# Editing a minibinder against a bacterial PD(D/E)XK protein

The starting design is an 87-residue minibinder that rests helices 2 and 3 and a loop against strands and loops of its target, a bacterial PD(D/E)XK endonuclease domain-containing protein. All structures and binding changes here are computed, and none was confirmed by measurement.

Target: MGASSTLSTLHIGAAGELLTQYKLLKMGFDSARLTTDSGVDLVVYAPGATRATTVQVKTKYTPTPAGGTGRLSLGFTFPHDLRAETLVLVDLSSDRVWLMTRDEALALAQQHRQDGSRHLYWYVGSDVQGARSADDLEPYALELRAVPIFGGRQTSP

Starting design: SKKIKKALKLFEKLIKKIKKAIKDDKYPKATDFGIDVVNYAKSIGTKKAKKIAKEAKGIVRFVNAKEDEETAKKVIKKLKKLIKKFG

Modelled complex:
């Protein structure tokens, strides 16, 4: 039986968090990774901010078939009671990173699972005819969203 | 005429698969079948097929956007109308 080429879930998660931090640094944002698994993976500071924004990071190594057998998609699962103020989604196969608020993630979730989790998914192929695709994620690109979301937490005198 | 009859039968079969997938709580499969309907209809390209593609695309959007009982009821109703109109 051929061994899977997939990395462990711990390596995949760490890679997504590091990629997010890397991209944030290029935009001038500081971030710190939390040492415990409390539902918050990163805290992010805007330049000059006195308060951090909490982030949970969800990472896919590569697209997988929607529903197990369908067209390829990027799917991400998070809890309905997401502790972090924001959700970051990462596709390691394309090094793409997206950022949305907790409220946006909850509103966009297509699946409401019985265990209380929520699932978001976008098809990665072209010509998916009315279904959400990775192109619909472009407005959520980290590079477009970081300033409005993290920079809006400006310092108060 | 024989080609048109075959195409309409295939559309009916795909629409029934969408309905079954929704009833089985397998919305990604329903979305996948719906995309097949749109693509097939576009490949035919007749005025009737373009109308089928437009309506099926709307169904795909609804099925993909929210996987709940309210959506299921709306989509099943739309599928029944589509079958009746073009079946």
């Amino acid at each position: 039986m051929g061994a899977s080429s997939t990395l462990s879930t711990l390596h995949i998660g760490a890679a997504g968090e590091l990629l997010t931090q890397y991209k944030l640094l290029k935009m001038g944002f500081d971030s710190a990774r939390l040492t415990t698994d409390s539902g918050v993976d990163l805290v992010v500071y805007a330049p000059g901010a006195t308060r951090a924004t909490t982030v949970q990071v969800k990472t896919k190594y590569t697209p997988t078939p929607a529903g197990g057998t369908g067209r390829l998609s990027l799917g991400f699962t998070f809890p309905h009671d997401l502790r972090a103020e924001t959700l970051v989604l990462v596709d390691l196969s394309s090094d793409r990173v997206w950022l949305m608020t907790r409220d946006e993630a909850l509103a966009l979730a297509q699946q409401h699972r019985q265990d209380g989790s929520r699932h978001l998914y976008w098809y990665v192929g072209s010509d998916v005819q009315g279904a959400r695709s990775a192109d619909d994620l472009e407005p959520y690109a980290l590079e477009l969203r970081a300033v409005p979301i993290f920079g809006g937490r400006q310092t108060s005198p | 005429s024989k080609k048109i009859k075959k195409a309409l039968k295939l559309f009916e079969k795909l629409i029934k698969k969408i309905k079954k997938a929704i009833k089985d709580d397998k919305y990604p499969k329903a979305t996948d079948f719906g995309i097949d309907v749109v693509n097939y209809a576009k490949s035919i390209g007749t005025k009737k097929a373009k109308k089928i593609a437009k309506e099926a695309k709307g169904i795909v959007r609804f099925v993909n956007a929210k996987e709940d009982e309210e959506t299921a009821k709306k989509v099943i109703k739309k599928l029944k109308k589509l079958i009746k109109k073009f079946g």

On helix 2, D32 and D36 form salt bridges with target R71, while I35 lies against target R71, V128 and Q129. Helix 3 follows the target loop from Q129 to R132, and E67 meets target Q110, Q111 and Y121. Residues not marked as the target's belong to the binder. Each mutant is made from the template, the best design so far.

## 1. K57F/N64D/K66N

K57 rests on target Q129 and G130, N64 hydrogen-bonds to target Q110 and R132, and loop residue K66 grazes target Q110. Is this mutant expected to bind worse?

Prediction: Yes, far worse. No reliable pose emerges. Aspartate lacks asparagine's side-chain hydrogen-bond donor, which may contribute.

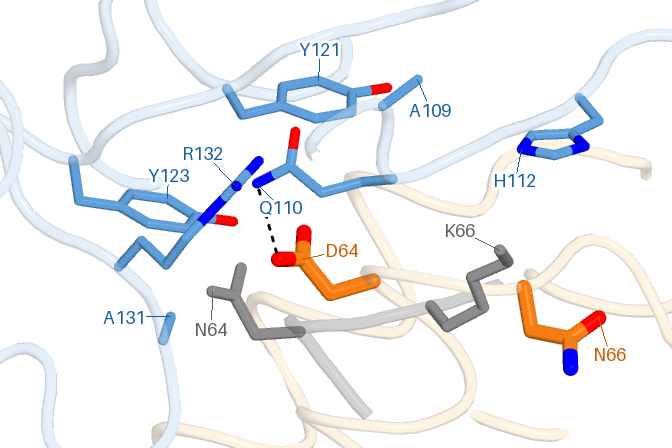
N64D/K66N near target Q110, Y121 and R132, with old side chains gray, new ones orange and target residues blue. Throughout, dashed lines are the polar contacts of just the one model drawn; the discussion ignores those that don't recur across predictions.

## 2. A49G/E67Q

A49 on helix 3 has no lasting target contact. E67 pairs backbones with target Q110 and hydrogen-bonds to target Y121. Gain, loss, or wash?

Prediction: Gain, and this becomes the template. Q67 keeps those bonds and adds one to target Q111, while G49 stays off the interface. An amide that both donates and accepts hydrogen bonds plausibly suits this site, though neither edit is tested alone.

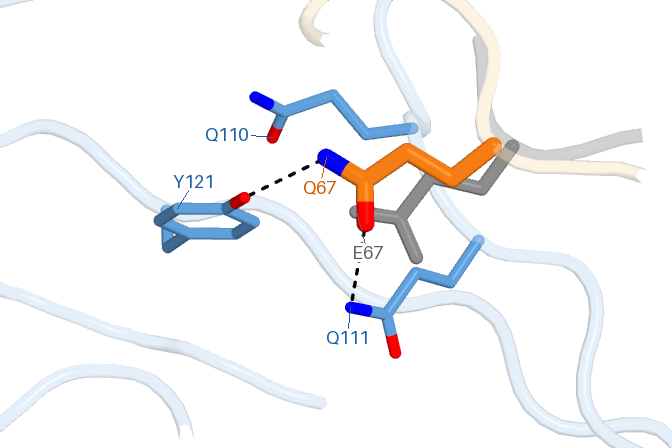
E67Q with target Q110, Q111 and Y121.

## 3. D36V/R61K

D36 pairs with target R71, and R61 on helix 3 lies against target G130. Does predicted affinity rise or fall?

Prediction: It falls sharply. The mutant cannot be placed with confidence. Valine cannot form the salt bridge, a likely contributor.

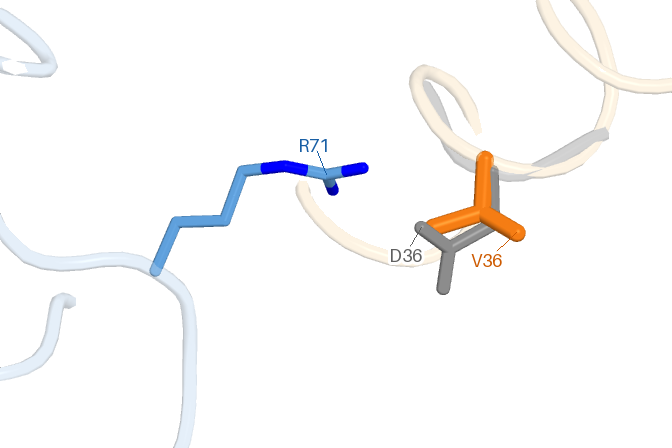
D36V beside target R71, laid onto the template's pose.

## 4. D36S/K42H/A65Q

D36 bridges to target R71. K42 on helix 2 brushes target D127 and Q129, and A65 on helix 3 skims target L108 to Q110 and R132. Should we expect a gain of binding?

Prediction: No, it loses binding. S36 hydrogen-bonds to target R71, H42 has no steady partner, and Q65 remains peripheral. A neutral hydroxyl may be a poor substitute for the charge.

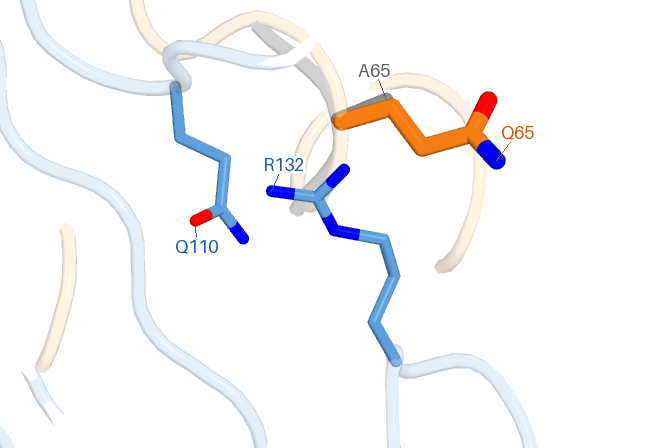
A65Q with target Q110 and R132.

## 5. K42R/A65V

K42 only grazes target D127 and Q129, and A65 sits lightly by target Q110 and R132. Do the edits raise, lower, or preserve modelled binding?

Prediction: They lower it. R42 gains a salt bridge to target D127 and V65 packs against target R132, but D32 loses its packing on target R71 and N64 its bond to target Q110. New edge contacts may disturb central ones.

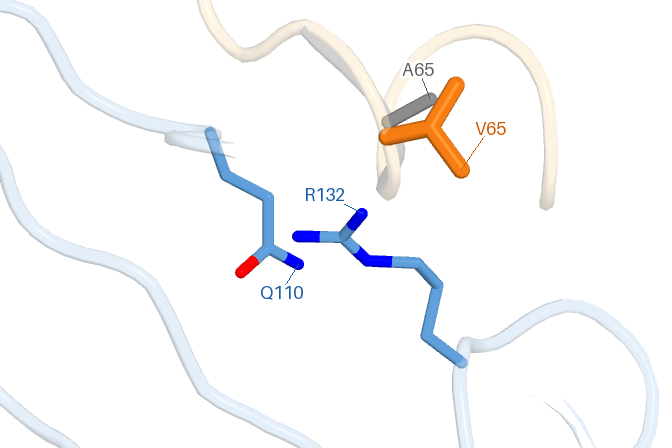
A65V with target Q110 and R132.

## 6. D36N/K57A/K66R

D36 pairs with target R71, K57 covers target Q129 and G130, and K66 brushes target Q110. After these edits, how well is the binder expected to bind?

Prediction: Probably less well than before. N36 keeps only a hydrogen bond to target R71, and A57 no longer reaches target G130. R66 meets target H112, apparently too little to offset the lost charge pairing and packing.

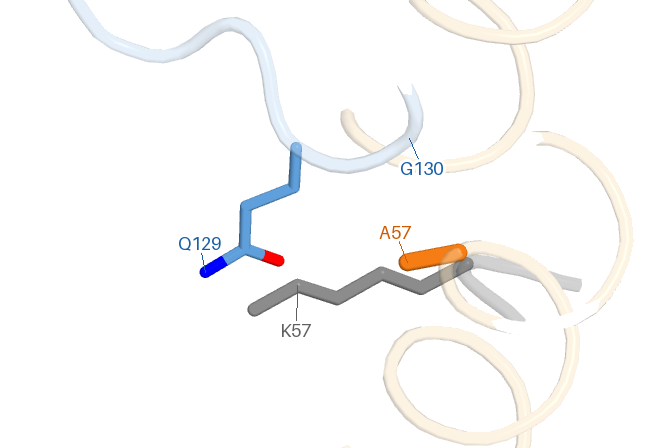
K57A with target Q129 and G130.

## 7. I35Y/V38D/K66H

I35 nestles among target R71, Y123, V128, Q129 and A131. Nearby V38 touches target Q129, and K66 grazes target Q110. Is predicted binding going to be worse?

Prediction: Yes, much worse, with no dependable pose. Tyrosine may be too bulky for isoleucine's niche, and aspartate puts a charge where a nonpolar group packed.

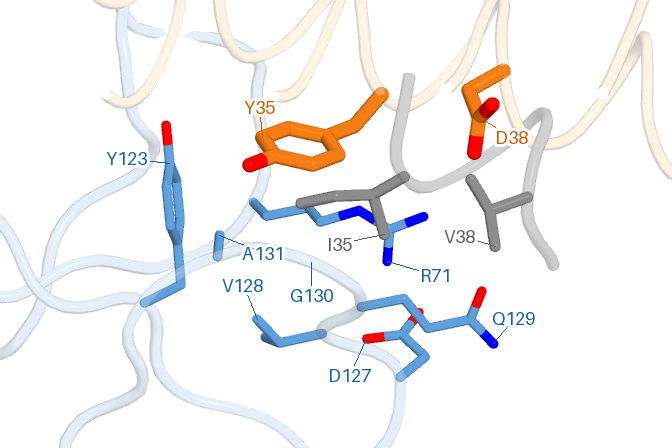
I35Y/V38D among target R71, Y123, V128 and Q129.

## 8. K23D/P28M/K54E

P28 on helix 2 rests on target A66 and G67. Neither K23, in a loop, nor K54, on helix 3, has a steady target contact. Is this a gain, a loss, or a wash?

Prediction: A gain, and these edits join the template. M28 keeps proline's contacts and extends to target Q111 and Y121, while D24 now engages target Q111 and R113. Flexible methionine probably fills the space better, but the charge reversals may also help.

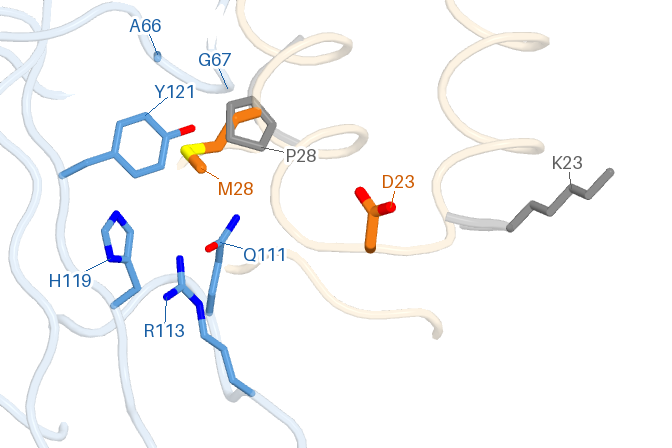
P28M/K23D with target A66, G67, Q111, R113 and Y121.

## 9. K26D/R61K

K26 on helix 2 has no regular target partner, and R61 lies on target G130. Does the mutant lose or gain computed affinity?

Prediction: It loses affinity. K61 still meets target G130 and D26 brushes target G67, but D24 loses contacts with target Q111 and R113. Another acid beside D24 and D25 may unsettle this end of the helix.

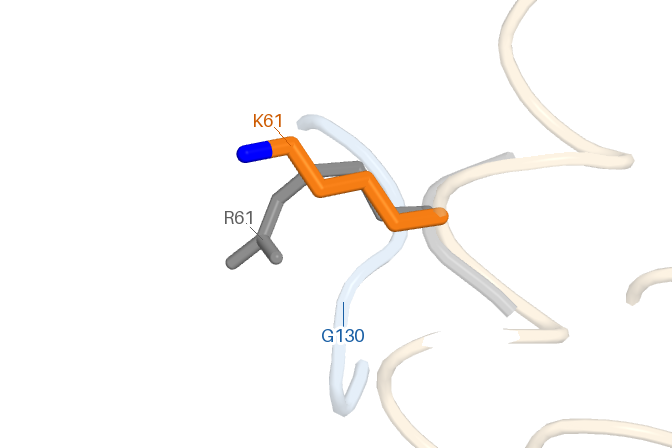
R61K with target G130.

## 10. D25V/D36F/K42R

On helix 2, D25 touches target G67, D36 pairs with target R71, and K42 skims target D127 and Q129. Should this count as a predicted gain of binding?

Prediction: No, it loses binding. V25 packs against target R113 and R42 hydrogen-bonds to target Q129, but F36 hardly reaches target R71. The missing salt bridge is again a suspect.

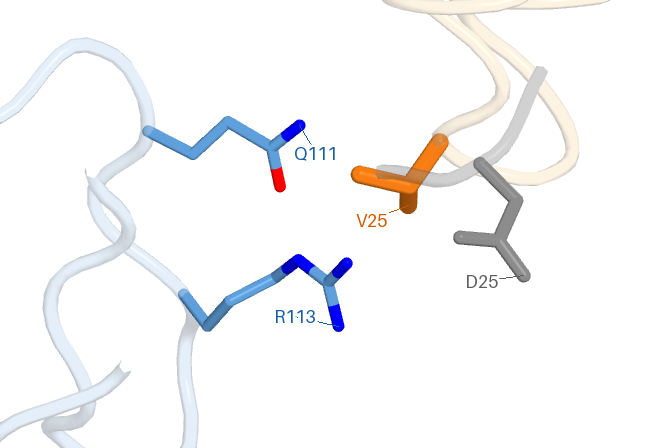
D25V near target Q111 and R113, with the old binder laid onto the new pose.

## 11. R61V/N64R

R61 rests on target G130. N64 lies against target A131 and hydrogen-bonds to target Y121 and the backbone of target R132. Is modelled binding raised, lowered, or preserved?

Prediction: Lowered greatly. No convincing complex forms. Arginine may be too long for asparagine's site, and branched valine may weaken the helix.

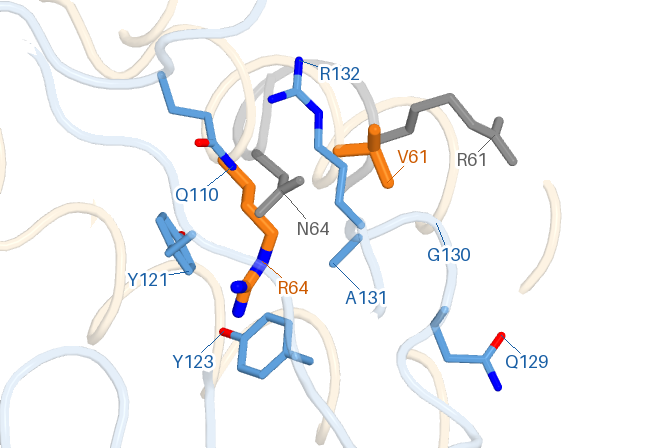
N64R/R61V near target Y121, G130 and R132, laid onto the template's pose.

## 12. K57N/N64D/Q67Y

K57 lies along target Q129 and G130, N64 links target Y121 and R132, and Q67 bonds to target Q110, Q111 and Y121. How well is this mutant expected to bind?

Prediction: Probably far less well. Its placement is uncertain. Replacing both amides around target Y121 could dismantle a hydrogen-bond network.

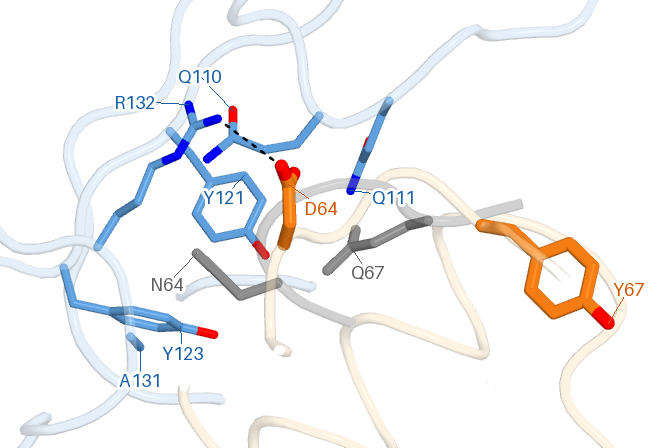
N64D/Q67Y with target Q110, Q111, Y121 and R132.

## 13. V38L/N64Q/K66E

V38 touches target Q129, N64 bonds to target Y121 and R132, and K66 skims target Q110. Will the mutant bind worse in the model?

Prediction: Yes, far worse, leaving no trustworthy pose. Glutamine keeps the amide but adds a carbon, so exact reach may matter, although the other edits could share the blame.

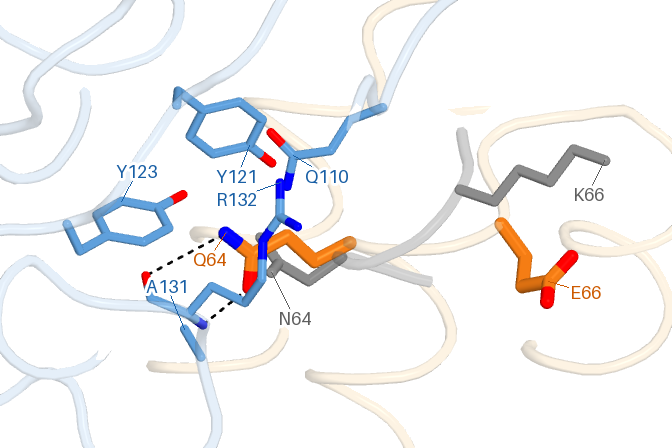
N64Q/K66E with target Q110, Y121 and R132.

## 14. D32L/R61S

D32 holds target R71 through a salt bridge and backbone hydrogen bonds, and also bonds to target Y123. R61 touches target G130. Gain, loss, or wash?

Prediction: A large loss, with no reliable pose. Leucine cannot reproduce the carboxylate's polar contacts, the likeliest explanation, though serine also offers less packing than arginine.

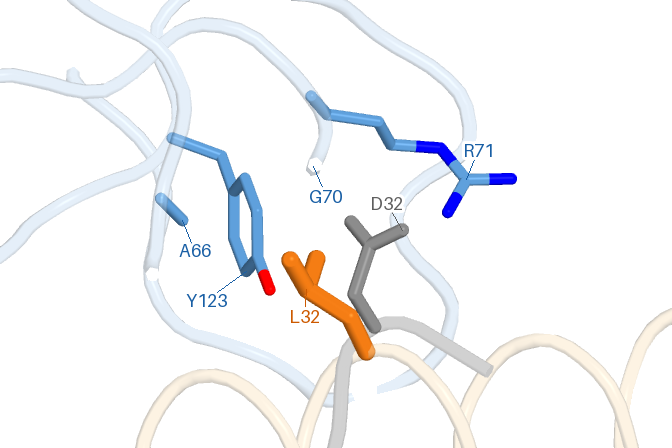
D32L near target G70, R71 and Y123, laid onto the template's pose.

## 15. A65E/K66L/Q67M

A65 and K66 both brush target Q110, while Q67 bonds to target Q110, Q111 and Y121. Is predicted affinity lost or gained?

Prediction: Lost, by a wide margin. E65 forms a salt bridge with target R132 and L66 stays peripheral, but M67 makes only glancing contacts. Losing glutamine's hydrogen bonds probably outweighs the new charge pair.

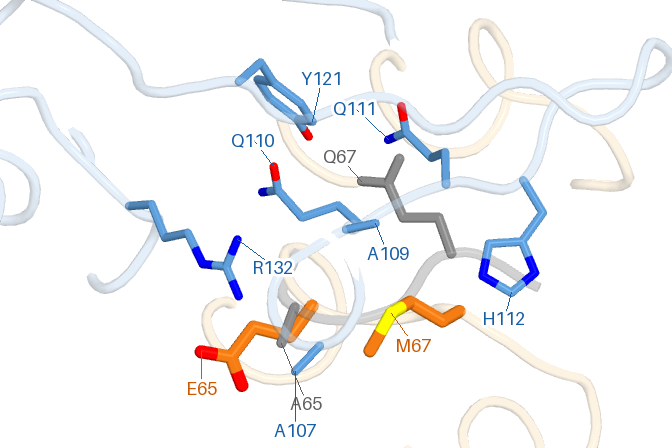
Q67M/A65E with target Q110, Q111, Y121 and R132.

## 16. N64F/K66T

N64 hydrogen-bonds to target Y121 and R132, and K66 grazes target Q110. Should we predict a gain of binding?

Prediction: No, a large loss. F64 packs among target Y121, Y123, A131 and R132 without those hydrogen bonds, T66 has no steady partner, and D24 loses contacts with target Q111 and R113. Aromatic packing seems unable to replace the polar fit.

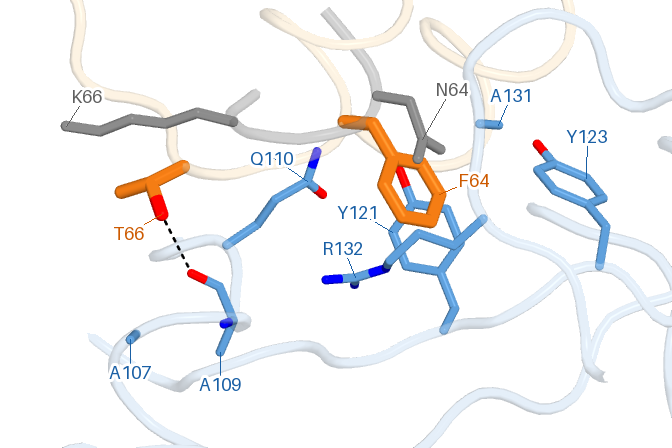
N64F/K66T with target Y121, Y123, A131 and R132.

## 17. D24R/N64L

D24 on helix 2 touches target Q111 and forms a salt bridge with target R113. N64 links target Y121 and R132. Do these edits raise, lower, or preserve computed binding?

Prediction: They lower it sharply, and no clear pose emerges. R24 may repel target R113, while leucine approximates asparagine's size without its polarity.

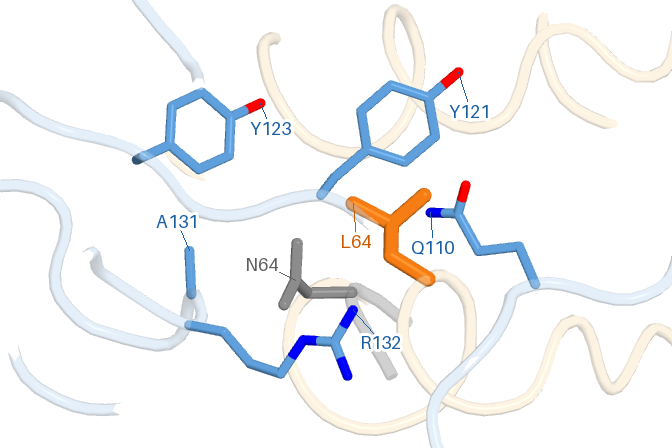
N64L with target Y121, A131 and R132.

## What this target wants

The best design is mutant 8, which carries K23D/P28M/A49G/K54E/E67Q and is predicted to bind far better than the start, with a confidently modelled interface.

Final design: SKKIKKALKLFEKLIKKIKKAIDDDKYMKATDFGIDVVNYAKSIGTKKGKKIAEEAKGIVRFVNAKQDEETAKKVIKKLKKLIKKFG

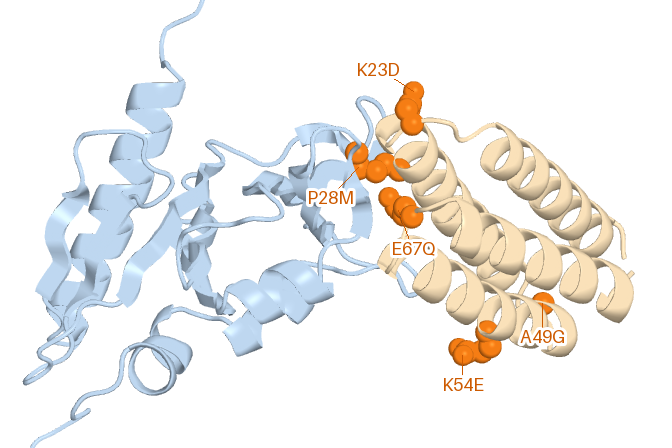
The final complex, with the target pale blue, the binder pale orange and side chains that differ from the start as orange spheres.

On binder helix 2, the predictions favor acids facing arginines: D32 and D36 for target R71, and D24 for target R113. Alongside them they favor fitted nonpolar groups, with M28 reaching target Y121 and I35 and V38 against target Q129. On helix 3 and the following loop, they favor the amides N64 and Q67 around target Y121, with the long side chains of K57 and R61 over target G130.

They disfavor removing those acids, crowding position 35, or trading central hydrogen bonds for edge salt bridges at 42 or 65. Every mutant lacking D36 fares worse, and every mutant lacking N64 far worse. Because the edits always come in groups, each position's role remains an inference.